The surface covered by this binder is a stretch of β-strands and adjoining loops on a leucyl aminopeptidase from Hyphomicrobiales, where nonpolar and aromatic side chains lie among charged ones, mostly acidic. The target sequence may represent just one domain of the enzyme, and the binder is a nanobody. Every structure and every statement about binding here comes from computation, not experiment.

Target sequence: MAESILPQRQTPKLIVVAAFDRDEEGSLQAVYGPAEQQSEERAIRTAKALAGKHAGAIAWSREANPSIGEYGEPKTLFIGGDVPDME

Starting nanobody: EVQLVESGGGLVQPGGSLRLSCAASGFILSLYDMSWVRQAPGKGLEWIGRITLVGGTYYNPSLESLVTISRDNSKNTLYLQMNSLRAEDTATYYCARLRWGSGFGGGSGLAYWGQGTTVTVSS

Predicted complex (target, then binder):
Amino acid sequence: MAESILPQRQTPKLIVVAAFDRDEEGSLQAVYGPAEQQSEERAIRTAKALAGKHAGAIAWSREANPSIGEYGEPKTLFIGGDVPDME
Amino acid sequence: EVQLVESGGGLVQPGGSLRLSCAASGFILSLYDMSWVRQAPGKGLEWIGRITLVGGTYYNPSLESLVTISRDNSKNTLYLQMNSLRAEDTATYYCARLRWGSGFGGGSGLAYWGQGTTVTVSS
């Protein structure tokens, strides 16, 4: 069963989309972003659209810790096509 | 292959300024948080600051008034501007790429390091 409705809390997040094409030597180059997005849903839709137009696209998010400027581990929201090895 | 090459170090007089560069290759700089750290002779690593992939900057409070981190994504290059240098700023300066998703400036999150560039502050 899905979780019950939880209180919405606006936790700061860094939500990002990037897209890539290959140059003449075959290397991936960023041709969109990384650009911050207003929501994870928007990021996924944007990345999907970009993956249809470019060699690849990725969307991810990280929780922000505004008191010390640190961010949590990334949550991959979408990967389509050719994306650089992030690690 | 991921590489980071620092440059711009040298001898500078107290009160002087210097800009260090960190040329990145093998990865797209704009996708990662990047840090500067330094190591004075015989001392441990000291974190200087971090620039996030969206351009936010965070600094060691003891250095905040003296340093500025910036980058030029079109040149895949990170910079450290240092002002009002003193003898205690003599150190080897390193740029480092954080692991994808790591957001803190401590050494445990720094996956790739340059060879460093040495700054000597002396009259």

Residues are numbered sequentially along each chain, not by an antibody scheme. Each variant is built from the best design so far and compared with it, beginning with the starting nanobody.

The first variant combines W100→M and G107→L in the binder's CDR3, and computed binding goes down. Tryptophan rests against target W60, P74 and M86, while methionine keeps W60 and M86 but loses P74. Position 107 has no steady contact in either form. Losing the broad ring is a plausible cause, though the two substitutions are not separated.

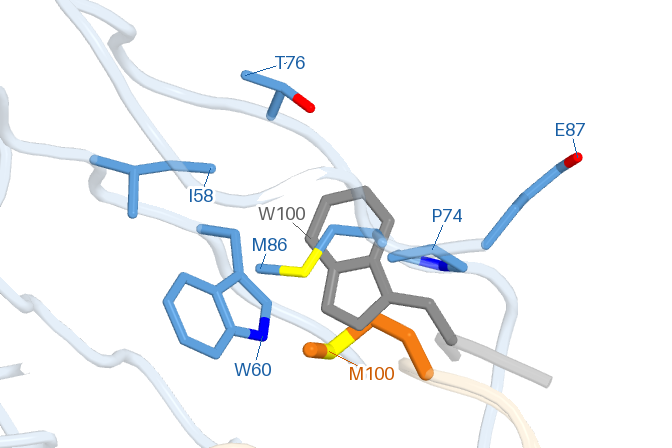
W100→M near target W60, P74 and M86, with the old side chain in gray, the new one in orange and target residues in blue. The close-ups each come from a single predicted structure, whose polar contacts are dashed; a bond that most other predictions lack is treated as absent in the text.

Y32→R, in CDR1, is predicted to impair binding. Both side chains hydrogen-bond to the backbone of target M86, but only tyrosine also lies against that residue. This suggests that the ring contributes something beyond the hydrogen bond.

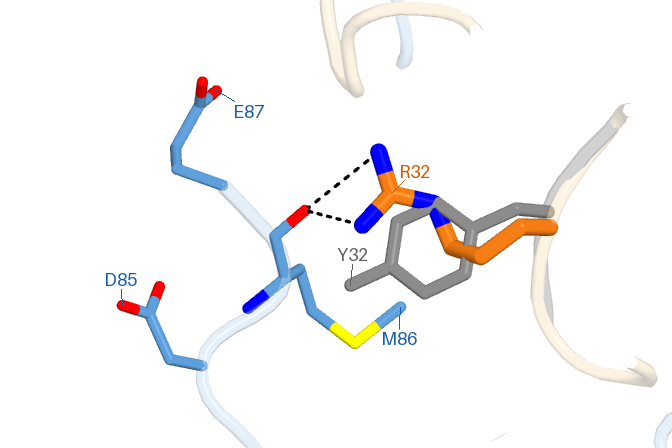
Y32→R beside target D85, M86 and E87.

With L53→Y in CDR2, the nanobody is predicted to bind more weakly. Leucine sits against the nonpolar target residues V16 and P34. The variant cannot be placed reliably on the target, so a poor fit of the larger ring is only an inference.

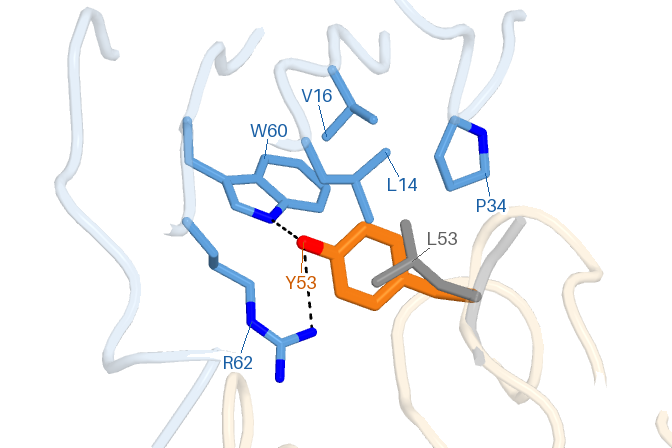
L53→Y among target L14, V16, P34 and W60.

Pairing L31→P in CDR1 with R50→K in CDR2 brings a large predicted loss. Binder L31 ordinarily nestles against target F20, P34 and M86, and binder R50 hydrogen-bonds to the backbone of target G69. The variant has no dependable binding geometry. Proline may distort the loop, and lysine may miss the bond that arginine makes, but neither can be singled out.

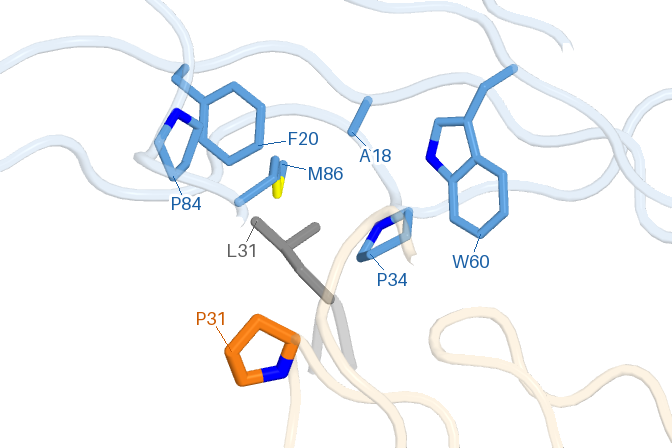
L31→P facing target F20, P34 and M86.

L31→I is expected to hurt binding. Isoleucine meets the same target residues, F20, P34 and M86, so the contacts alone do not explain the result. Branching closer to the backbone may give it a less suitable shape.

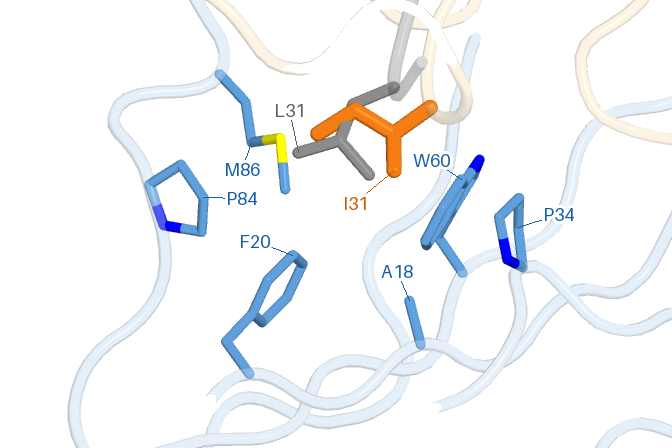
L31→I with target A18, F20, P34 and M86.

Computed binding falls sharply with L31→K. The modelled complex becomes too uncertain to read contacts from. Since leucine's partners are all nonpolar, a likely cost is drawing a charged amine out of water with nothing there to compensate it.

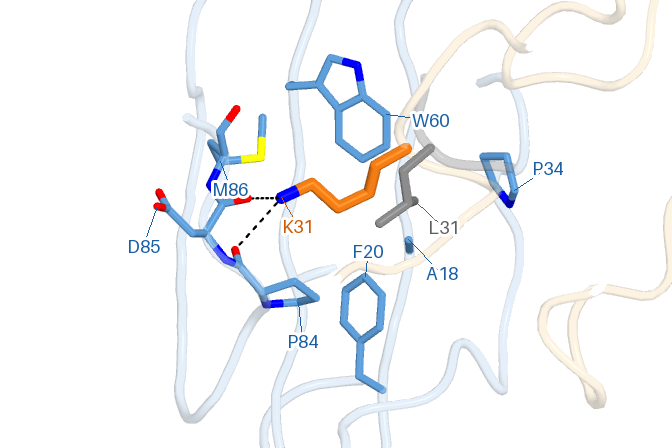
L31→K near target F20, P34, D85 and M86.

A variant carrying both L31→V and W100→H is predicted to bind far more weakly. The substitutions shrink two side chains that share target M86, one also reaching F20 and P34, the other W60 and P74. No reliable placement emerges. Thinner nonpolar contact is a reasonable explanation, with each substitution's share unknown.

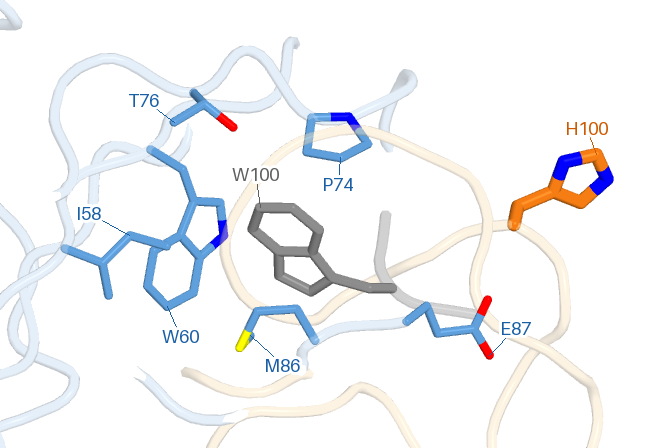
W100→H near target W60, P74 and M86, with the variant laid onto the earlier design's pose.

I28→R in CDR1, together with S102→H in CDR3, gives a predicted loss. Binder I28 lies against target F20, Q29 and A30, whereas binder S102 only grazes target R62. The new contacts cannot be trusted. Arginine may suit the largely nonpolar patch poorly, or histidine may crowd its neighbors.

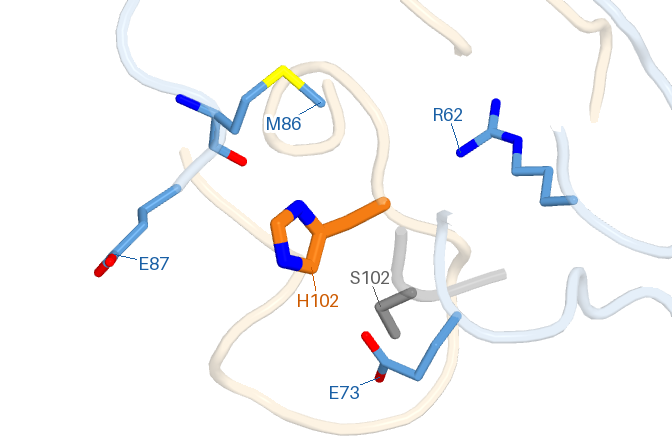
S102→H with target R62, E73, M86 and E87.

Y58→W in CDR2 and R99→T in CDR3 leave computed binding about the same. The ring at position 58 moves from target G69 to P66 and S67, and position 99 stays at the fringe of the interface. Elsewhere, hydrogen bonds form to target Y71 and the P66 backbone, while those to the M86 and G69 backbones disappear. These exchanges may cancel out, and the starting nanobody remains the best design so far.

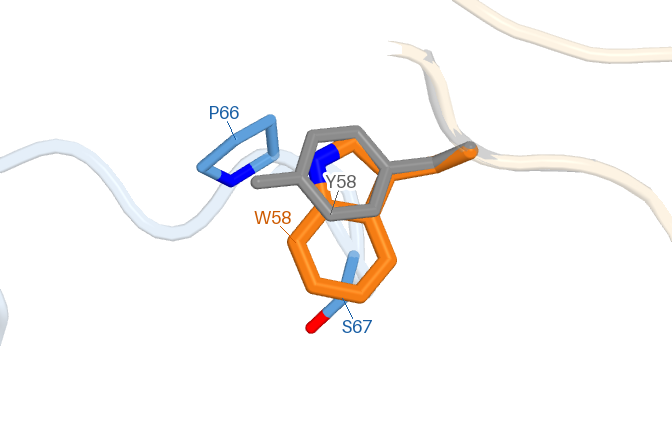
Y58→W beside target P66 and S67, with the old binder laid onto the new pose.

The CDR3 pair L98→Q and S102→G is predicted to improve binding. Neither residue at position 98 holds a steady contact, and position 102 merely trades a glancing approach to target R62 for one to E73. Direct contacts therefore offer little explanation, although glycine's flexibility or glutamine's polarity might let the loop settle differently. Both substitutions are carried forward.

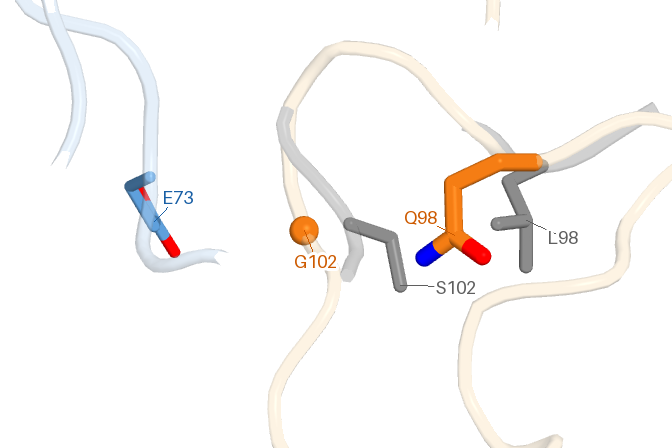
S102→G and L98→Q, shown with target E73.

On this new background, L53→F lowers computed binding. Leucine here touches target L14, V16, P34 and W60, and phenylalanine keeps all of these while adding R62. Touching more residues need not mean fitting better: a rigid, flat ring may sit less comfortably here than a branched aliphatic chain.

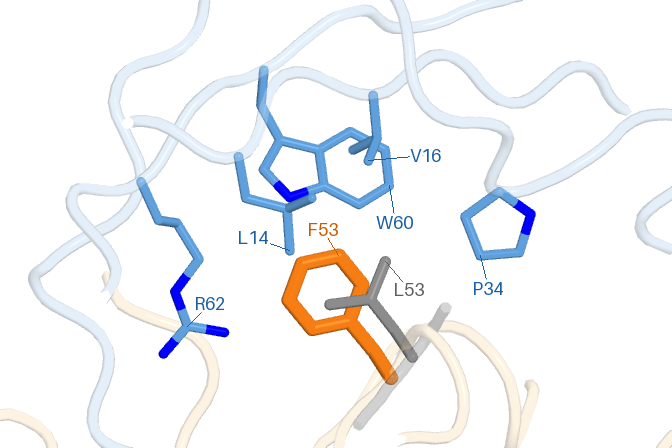
L53→F among target L14, V16, P34, W60 and R62.

L53→W produces a large predicted loss. Leucine's fit among target L14, V16, P34 and W60 gives way to a complex with no well-defined arrangement. Tyrosine, phenylalanine and tryptophan all fare worse than leucine, and the biggest ring costs the most, which points to limited room.

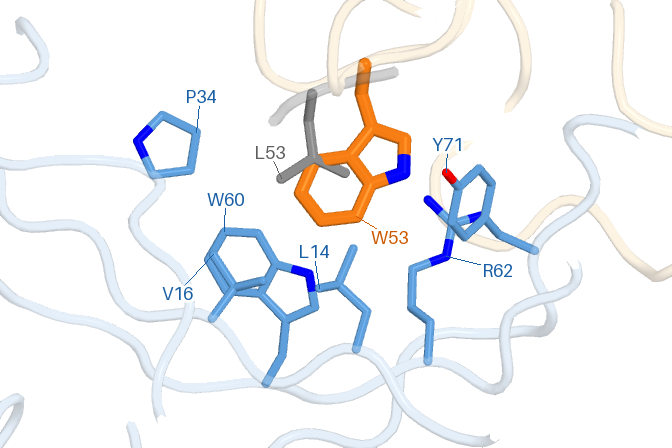
L53→W with target V16, P34, W60, R62 and Y71.

With G101→H in CDR3, computed binding goes up. Glycine only skims target E73 and P74, whereas histidine lies against E73 and E87 and hydrogen-bonds to both, as its ring can do with carboxylates. Other contacts shift too. Binder D33 exchanges a salt bridge with target R62 for a hydrogen bond to Y71, and binder R50 moves its bond from the target backbone at G69 to P66. The gain could come from the histidine's own bonds or from this wider adjustment. H101 is kept.

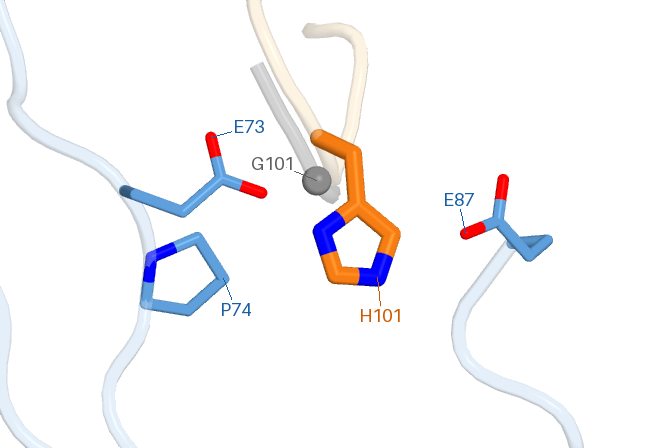
G101→H near target E73, P74 and E87.

The CDR2 substitution V54→L is expected to help binding. Valine scarcely reaches target L14 and E36, while the longer leucine settles against E36, presumably along the nonpolar part of that side chain. Farther away, binder R50 gains a hydrogen bond to the target S67 backbone, binder Q98 meets target Y71, and binder F104 bonds to Y71 backbone to backbone. Binder I28 loses target A30. The added reach may seat the whole nanobody better, and L54 joins the best design so far.

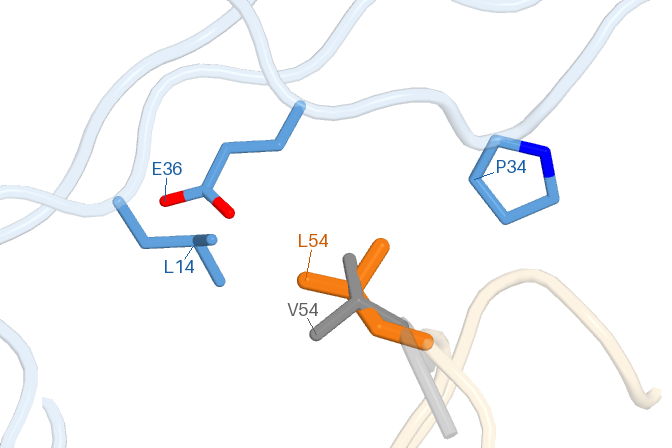
V54→L beside target L14, P34 and E36.

The reversal H101→G makes little difference to computed binding. The hydrogen bonds to target E73 and E87 vanish, leaving only faint contact with those residues and P74. With L54 present, those bonds appear dispensable. Perhaps histidine earlier encouraged a seating that the binder now holds without it. The best design so far retains H101.

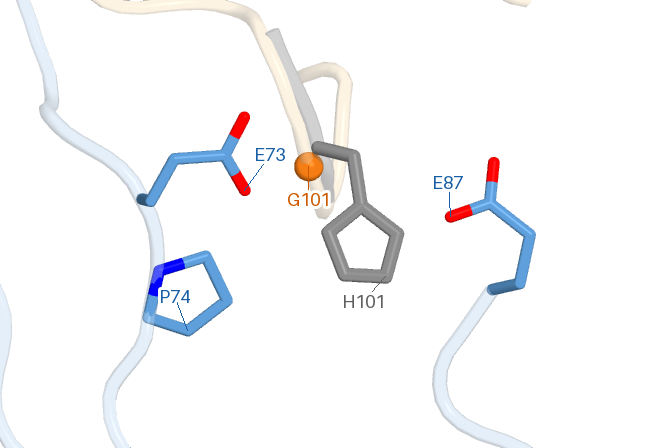
H101→G with target E73, P74 and E87.

Combining L31→S with V54→L's reversal, L54→V, is predicted to impair binding severely. The leucines being replaced touch target F20, P34 and M86 from position 31 and target E36 from position 54, and the variant finds no convincing fit. Valine has already ranked below leucine at 54, and a small polar serine seems ill suited to 31, so both may contribute.

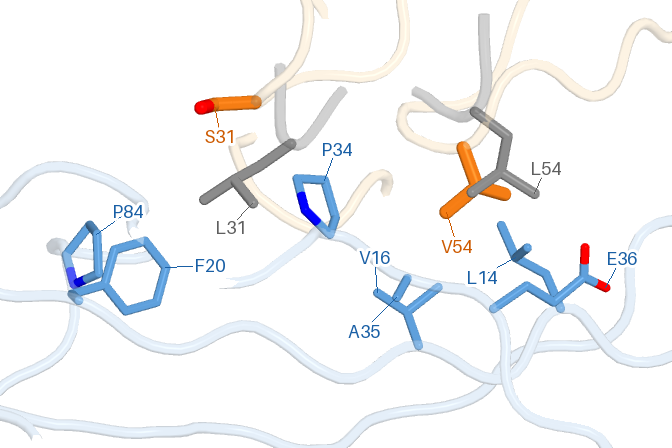
L31→S and L54→V with target L14, F20, P34 and E36.

The best design overall carries V54→L, L98→Q, G101→H and S102→G. It is predicted to bind far more tightly than the starting nanobody, and its interface is modelled with confidence.

Final nanobody: EVQLVESGGGLVQPGGSLRLSCAASGFILSLYDMSWVRQAPGKGLEWIGRITLLGGTYYNPSLESLVTISRDNSKNTLYLQMNSLRAEDTATYYCARQRWHGGFGGGSGLAYWGQGTTVTVSS

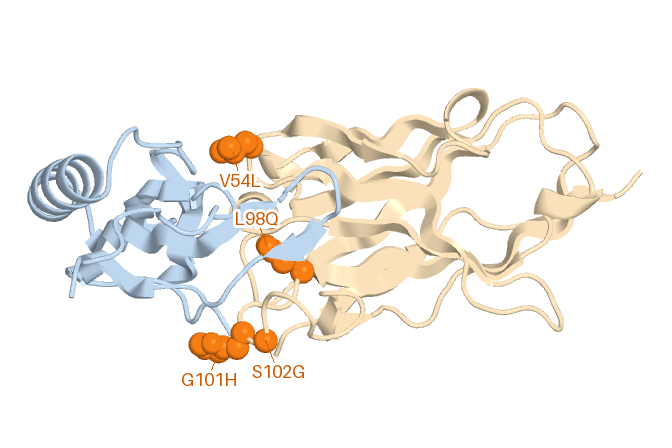
The whole final complex, with the target in pale blue, the binder in pale orange and the side chains that differ from the start as orange spheres.

Against this target, the predictions favor a closely fitted nonpolar core. That means leucine at binder position 31 against target F20, P34 and M86, and leucine at 53 against target V16, P34 and W60. Leucine is also preferred to valine at 54, where it reaches target E36, and tyrosine to arginine at 32, where it both covers target M86 and bonds to its backbone. Binder W100, spanning target W60, P74 and M86, and binder I28, on target F20, look worth keeping, although each is changed only alongside another position.

Around that core, the favored design makes polar contacts. Binder D33 bonds to target Y71, binder R50 to the target backbone at P66 and S67, and binder R97 and Y112 to the backbone of target E87. Binder F104 lies along target E70 to G72. Within CDR3, Q98 and G102 are favored as a pair, while histidine and glycine do about equally well at 101 once L54 is in place. The predictions argue most clearly against aromatic rings at 53 and against replacing L31, even with a side chain as similar as isoleucine.